# Substitutions at an antibody interface with ThiS

Target, the sulfur carrier protein ThiS from Actinomycetota: MRLLVNDREVDFPAETPDTATGPTVTALLAGLGYPEQGIAVAVDAAVVPRSQWASAELRPGVRVDVVTAVQGG

Starting antibody Fv, heavy and light variable domains: VH: QVQLVQSGAEVKKPGASVKVSCKGSGYTFTDYIIHWVRQAPGQRLEWIGEISPKYGIKRYNQKFKGRVTLTVDISASTAYMELSSLRSEDTAVYYCARAEIKTQAMDIWGQGTLVTVSS VL: DVVMTQSPLSLPVTPGEPASISCRSSQSLSGLLAYRLLNWYLQKPGQSPQLLIYGISNRASGVPDRFSGSGSGTDFTLKISRVEAEDVGVYYCMQTLEAPYTFGQGTKVEIK

Predicted starting complex, target first:
Amino acid sequence: MRLLVNDREVDFPAETPDTATGPTVTALLAGLGYPEQGIAVAVDAAVVPRSQWASAELRPGVRVDVVTAVQGG
Amino acid sequence: QVQLVQSGAEVKKPGASVKVSCKGSGYTFTDYIIHWVRQAPGQRLEWIGEISPKYGIKRYNQKFKGRVTLTVDISASTAYMELSSLRSEDTAVYYCARAEIKTQAMDIWGQGTLVTVSS
Amino acid sequence: DVVMTQSPLSLPVTPGEPASISCRSSQSLSGLLAYRLLNWYLQKPGQSPQLLIYGISNRASGVPDRFSGSGSGTDFTLKISRVEAEDVGVYYCMQTLEAPYTFGQGTKVEIK
Repeated sequence: MRLLVNDREVDFPAETPDTATGPTVTALLAGLGYPEQGIAVAVDAAVVPRSQWASAELRPGVRVDVVTAVQGG
Repeated sequence: QVQLVQSGAEVKKPGASVKVSCKGSGYTFTDYIIHWVRQAPGQRLEWIGEISPKYGIKRYNQKFKGRVTLTVDISASTAYMELSSLRSEDTAVYYCARAEIKTQAMDIWGQGTLVTVSS
Repeated sequence: DVVMTQSPLSLPVTPGEPASISCRSSQSLSGLLAYRLLNWYLQKPGQSPQLLIYGISNRASGVPDRFSGSGSGTDFTLKISRVEAEDVGVYYCMQTLEAPYTFGQGTKVEIK
């Protein structure tokens, strides 16, 4: 499936080759090499808390924004 | 020893496709991303795309989108790059390289595969 | 796309002398993925590229300490404190902040 991560297209399969789990925020971050700490994640402009990353499944065409927690903006 | 071994040189006509293989050995294949990079004669290195063997996550250079397909066979520790609708401008040496996911440091490169596209 | 510009493109050197290669990016390389940002590679004649420096300033395994990387923002430098005959080849910088990852044009270092 195709989705956007920080405005760049990413092809993320509905089922990962090495696991039976769905396409979660956790899997996306790990597969793209993002740090596990110091970041915030939004999916279609809605913040996804870190406690939900492992269960939050991504849908085709969603926009994922990954930002630092360094500055309040 | 850690190494990536690529398939042999290919000669293709315009409009054809080519599939280059990249077999990893001496390390855990799913711990690293595989990048594909090409170098046309006398030109700079050019990033084609990447694939995560563990997650199947792929990213492509927009320049090649629609013509390039990246796949892996985890059981064979092998990555593949297929480039379709070949043009003479696609004549290049094609490299695979592994990288640590966090740093994207391509620390091990394949020997390269020359793909020549001529009529 | 982030454009990477190297200078000089050709660098003839005398063995034992220092050498310096500049790499500039069209956008600031900073922020979220600070541990990747910019790498340096050497392609010796007839060989595949090899990693020299990752994350701006970290030497890869087996790379002599005469090689050092520095810089921030849009300006980056690779220095060779004392060039040896084995250092000839083409040096590339590469940004790894955002896809598509992009290389500089290369700097050909050769013994004069």

The heavy chain's CDR-H2 lies against a target strand (Arg8 to Phe12) and helix (Ala27 to Leu32). The light chain's CDR-L1 covers the following loop and a hydrophobic patch around target Ile39 and Val67, while CDR-L3 meets target Arg8. Numbering is sequential along each chain.

All structures and binding changes here are computational predictions, not measurements. Each mutant is built on the running best, initially the starting Fv.

## The helix end and adjoining loop

The first mutant has asparagine in place of heavy Ser52, which has no steady target contact, and proline in place of heavy Ile101, which grazes target Ala30 to Gly33. It is predicted to bind better than the start, and both substitutions are kept. Heavy Asn52 hydrogen-bonds to the backbone of target Gly31, while Pro101 stays peripheral and may stiffen CDR-H3. Either could account for the gain.

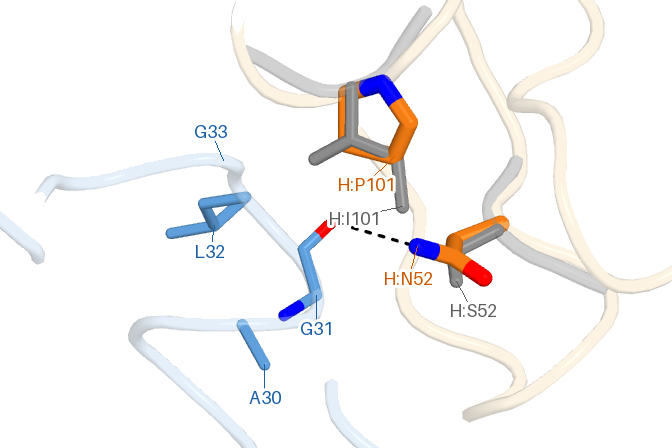
Heavy Asn52 and Pro101 near target Ala30 to Gly33, with old side chains gray, new ones orange and target residues blue. Only one of the repeated predictions is pictured each time, with dashes for its possible hydrogen bonds; the description keeps to bonds found in a majority of the models.

Next come glutamine in place of light Gly31, which lacks steady contact, and aspartate in place of light Tyr35, which rests on target Pro35 and hydrogen-bonds to the target Gly33 backbone. Where these substitutions are made, predicted affinity is preserved, and the running best stands. Neither new residue engages the target, suggesting that the tyrosine's contacts are dispensable.

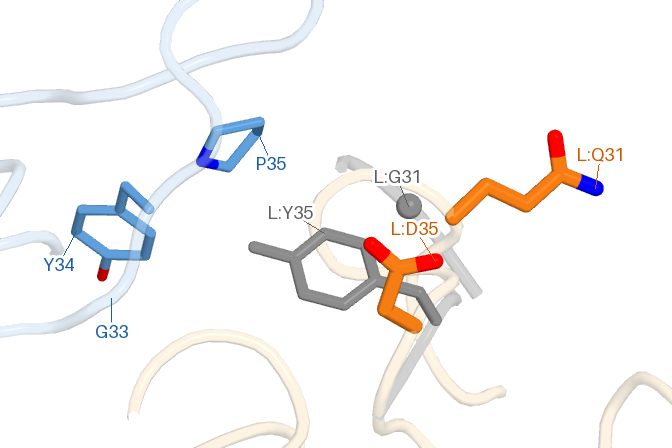
Light Gln31 and Asp35 with target Gly33, Tyr34 and Pro35.

Serine in place of light Leu37 alters a residue with no steady target contact. The computed verdict is stabilizing for binding, and the serine is carried forward. It makes no contact either, but light Arg36 takes over the bond to target Gly33 from light Tyr35, and some CDR-L1 packing is lost. The benefit may arise indirectly, through loop shape.

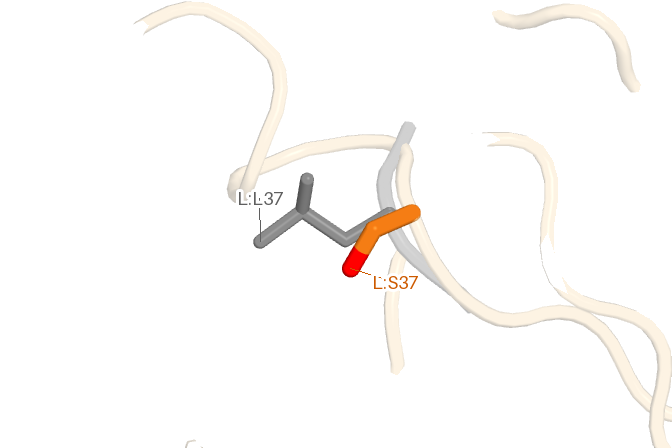
Serine in place of light Leu37, with no target residue close enough to draw.

## The helix face and hydrophobic patch

Glutamate in place of heavy Tyr55 replaces a ring lying across target Ala27, Ala30 and Gly31. What this produces is much weaker predicted binding. The glutamate no longer reaches target Ala30, and its charge probably suits this nonpolar surface poorly.

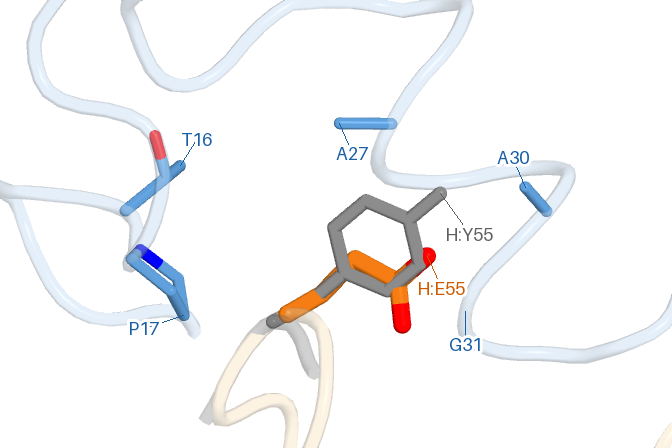
Glutamate in place of heavy Tyr55, near target Ala27, Ala30 and Gly31.

Arginine in place of heavy Pro101, which skims the helix end, is paired with phenylalanine in place of light Leu33, which contacts target Tyr34. Against the running best, the mutant is predicted to be far worse. The arginine makes only glancing contact, the phenylalanine adds target Pro35, and heavy Lys102 loses contact with target Gly33. Extra bulk or lost proline rigidity could be responsible, but the contacts do not settle it.

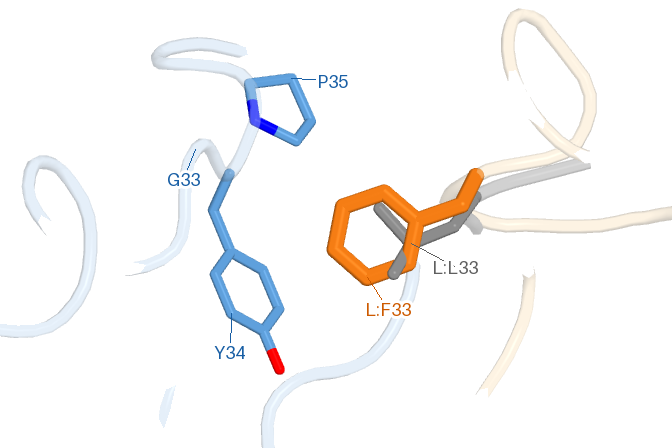
Phenylalanine in place of light Leu33, beside target Gly33 to Pro35.

Another mutant puts phenylalanine in place of heavy Ile57, nestled among target Phe12, Leu28, Gly31 and Leu32, and isoleucine back in place of the peripheral heavy Pro101. With these substitutions, modelled affinity falls sharply. The ring additionally reaches target Val10, Pro23 and Ala27, while the isoleucine remains marginal. More contact need not mean a better fit: the ring may crowd the site, or the proline may be missed.

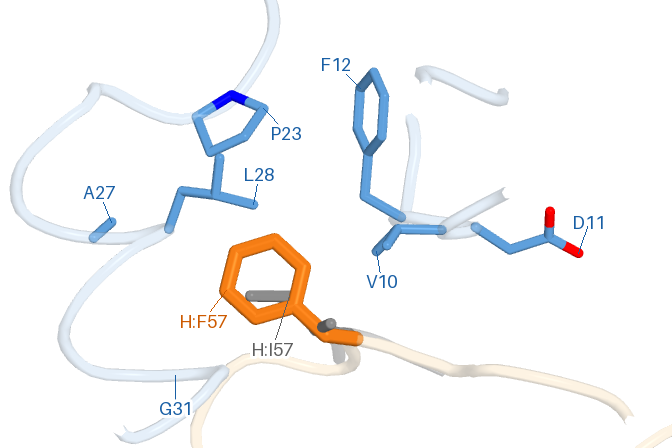
Phenylalanine in place of heavy Ile57, among target Val10, Phe12, Leu28 and Gly31.

Valine in place of light Leu32, which touches target Tyr34, Pro35, Ile39 and Val66, accompanies threonine in place of light Ala99, whose backbone hydrogen-bonds to target Arg8. The pair is predicted to stabilize binding and joins the running best. The valine trades target Pro35 and Val66 for Val67 and Thr68, the threonine keeps the backbone bond, and heavy Gln62 gains a hydrogen bond to target Glu9. The Fv may seat better overall, though neither substitution can be credited alone.

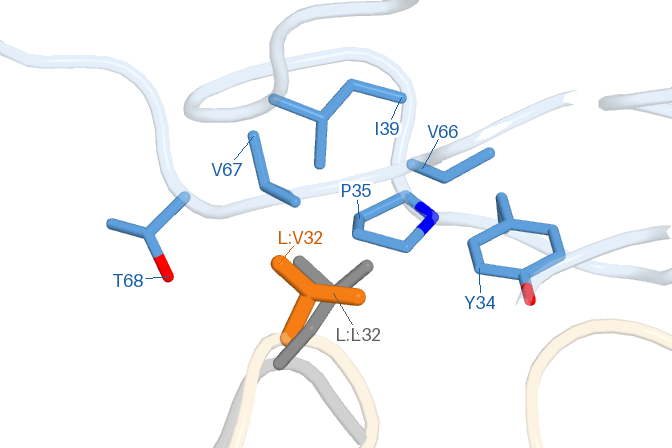
Valine in place of light Leu32, near target Tyr34, Ile39, Val67 and Thr68.

## Charged edges and neighboring nonpolar surfaces

Methionine in place of heavy Lys58 and serine in place of heavy Lys102 replace the salt-bridge partners of target Asp11 and Glu36, respectively. The result is weaker predicted binding. The methionine retains a backbone hydrogen bond with target Asp11, and the serine only brushes target Gly33. Lost charge pairing is the likely cause.

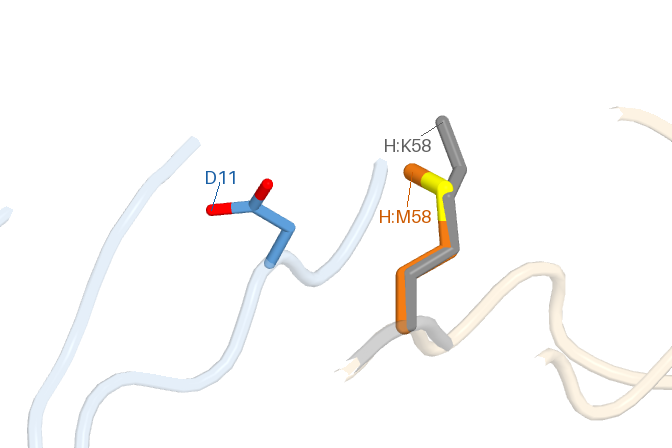
Methionine in place of heavy Lys58, beside target Asp11.

Tyrosine in place of light Val32 enlarges the residue touching target Tyr34, Ile39, Val67 and Thr68. The mutant is computed to be about equivalent to the running best and is not adopted. The tyrosine hydrogen-bonds to target Asn6 and the target Val66 backbone, but lost heavy-chain contacts may offset this.

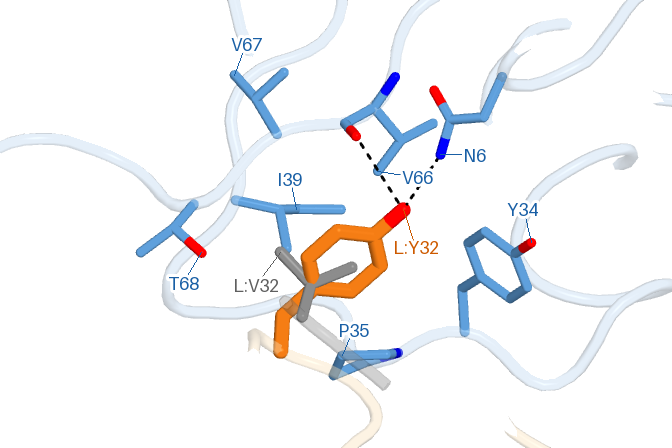
Tyrosine in place of light Val32, near target Asn6, Tyr34, Ile39 and Val66.

Leucine in place of heavy Tyr55, on the target helix, comes with tryptophan in place of light Thr99, backbone-bonded to target Arg8. Where both are made, predicted affinity drops steeply. The leucine touches only target Ala27, while the tryptophan adds packing against target Val5, Arg8 and Leu32. Poorer helix coverage and the indole's bulk are both plausible causes.

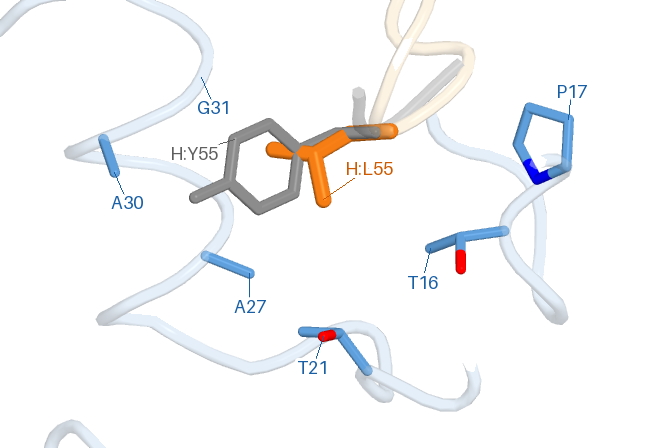
Leucine in place of heavy Tyr55, near target Ala27, Ala30 and Gly31.

Glutamate in place of light Thr99 changes that partner of target Arg8 by itself. The modelled verdict is destabilizing for binding. The glutamate keeps the backbone bond and lies against the arginine without forming a salt bridge, and light Val32 loses target Thr68. A longer, acidic side chain may be unwelcome beside light Glu98, which already pairs with that arginine.

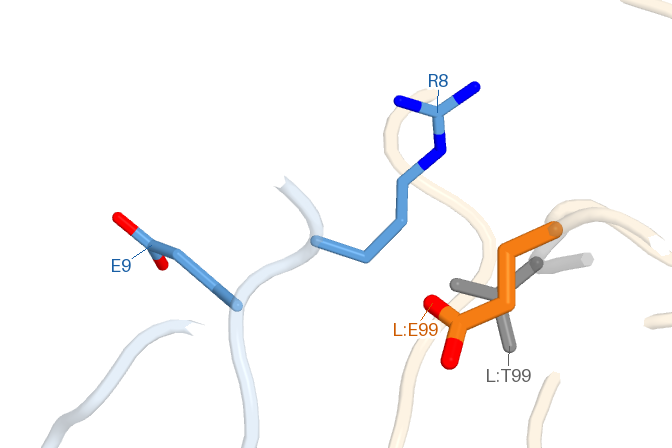
Glutamate in place of light Thr99, with target Arg8 and Glu9.

Phenylalanine in place of heavy Tyr55 removes the hydroxyl from the ring covering target Ala27, Ala30 and Gly31. What it produces is essentially unaltered predicted binding, and tyrosine stays. The same contacts persist, suggesting that the ring matters more than its hydroxyl.

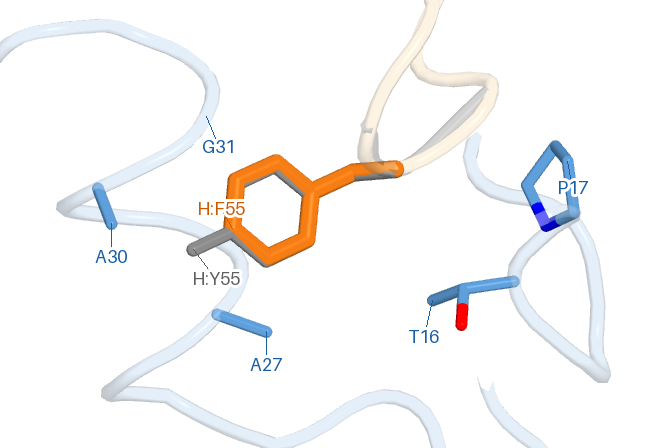
Phenylalanine in place of heavy Tyr55, near target Ala27, Ala30 and Gly31.

Asparagine in place of heavy Lys58 alters a residue that holds target Asp11 through both backbone and charge. Relative to the running best, predicted binding is far worse. The backbone bond survives, but the salt bridge goes, as does heavy Lys102's contact with target Gly33. Lost charge probably contributes, although the milder decline of the methionine-containing mutant suggests that the replacement's identity also matters.

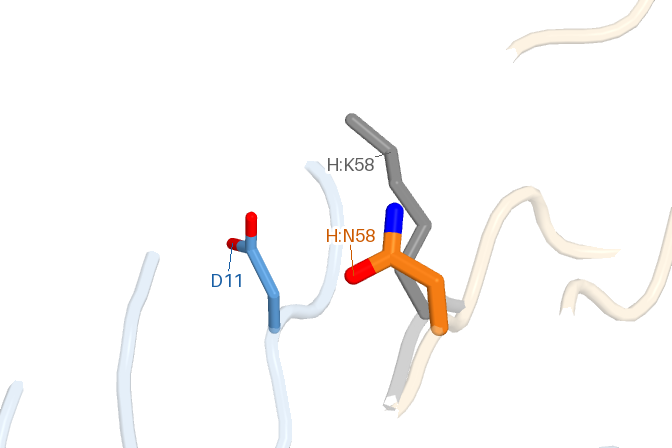
Asparagine in place of heavy Lys58, beside target Asp11.

## The Gly33 to Glu36 loop and the strand–helix groove

Isoleucine in place of light Val32, on the hydrophobic patch, is combined with phenylalanine in place of light Tyr35, which rests on target Pro35. With both made, computed affinity holds roughly steady, and neither is kept. The isoleucine adds target Pro35 and Val66, while the phenylalanine only grazes that proline. Both positions appear tolerant of conservative change.

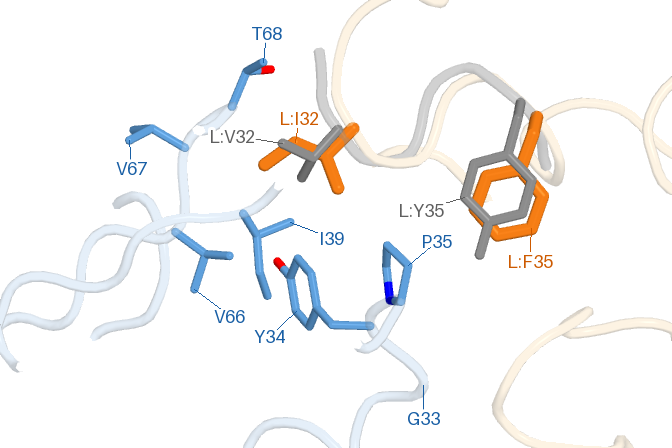
Light Ile32 and Phe35 near target Tyr34, Pro35, Ile39 and Val66.

Threonine in place of heavy Lys102 shortens a side chain that touches target Gly33 and pairs with target Glu36. The prediction is strongly destabilizing for binding. The threonine contacts target Pro35 instead, and heavy Lys58's salt bridge and heavy Gln62's hydrogen bond also disappear. These wider losses may explain a larger decline than in the mutant with serine here.

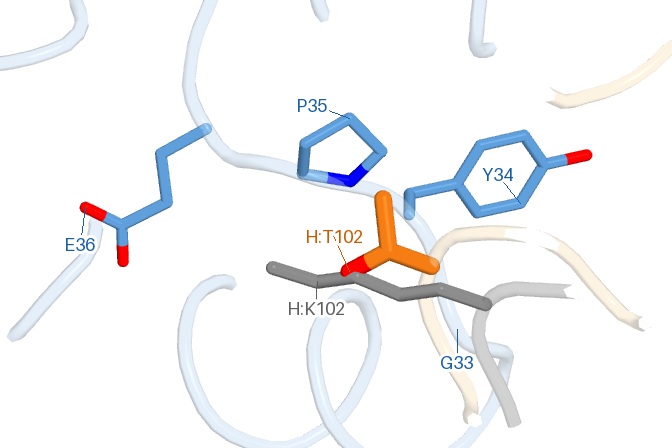
Threonine in place of heavy Lys102, near target Gly33 to Glu36.

Asparagine in place of heavy Ile57, in the groove by target Phe12 and Leu28, is paired with phenylalanine in place of light Leu33, against target Tyr34. Together they produce far weaker predicted binding. The complex cannot be modelled reliably, so the new contacts are unknown. A polar amide probably suits the groove poorly, but light Phe33 also appears in an earlier mutant that fares badly.

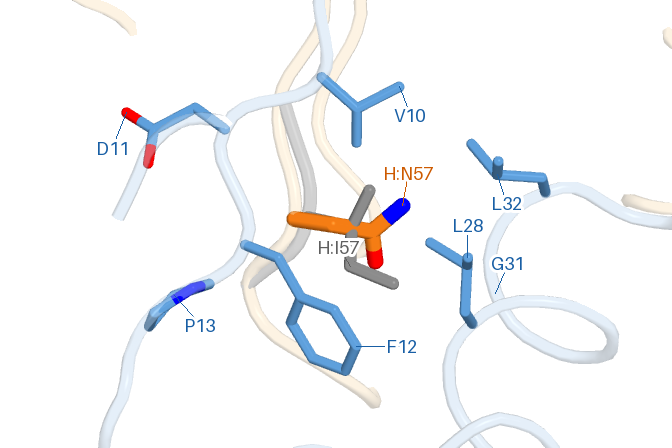
Asparagine in place of heavy Ile57, overlaid on the earlier design's pose near target Phe12, Leu28 and Leu32.

## The whole interface

The overall best design carries heavy Asn52 and Pro101 with light Val32, Ser37 and Thr99. It is predicted to bind far better than the start, through a confidently modelled interface.

Its sequence: VH: QVQLVQSGAEVKKPGASVKVSCKGSGYTFTDYIIHWVRQAPGQRLEWIGEINPKYGIKRYNQKFKGRVTLTVDISASTAYMELSSLRSEDTAVYYCARAEPKTQAMDIWGQGTLVTVSS VL: DVVMTQSPLSLPVTPGEPASISCRSSQSLSGVLAYRSLNWYLQKPGQSPQLLIYGISNRASGVPDRFSGSGSGTDFTLKISRVEAEDVGVYYCMQTLETPYTFGQGTKVEIK

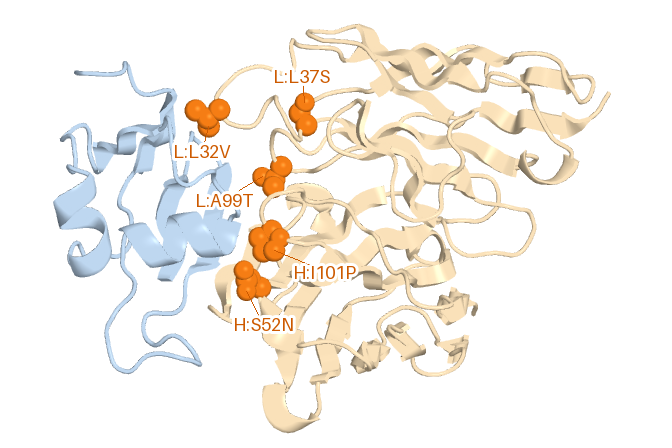
The final complex, with the target pale blue, the binder pale orange and side chains that differ from the start as orange spheres.

Along the target helix, the predictions favor an aromatic ring at heavy 55 and retaining isoleucine at heavy 57, although the latter is varied only in double mutants. At the edges they favor lysines at heavy 58 and 102, facing target Asp11 and Glu36. Heavy Asn52, bonded to the helix end, and Pro101 are favored as a pair. So are light Val32, on a fairly tolerant hydrophobic patch, and the small light Thr99, which joins light Glu98 at target Arg8. Light Ser37 appears to help without direct contact.

The predictions argue against removing either lysine or placing glutamate at heavy 55 or light 99, and less certainly against phenylalanine at light 33. Larger side chains that simply touch more of ThiS bring no predicted gain.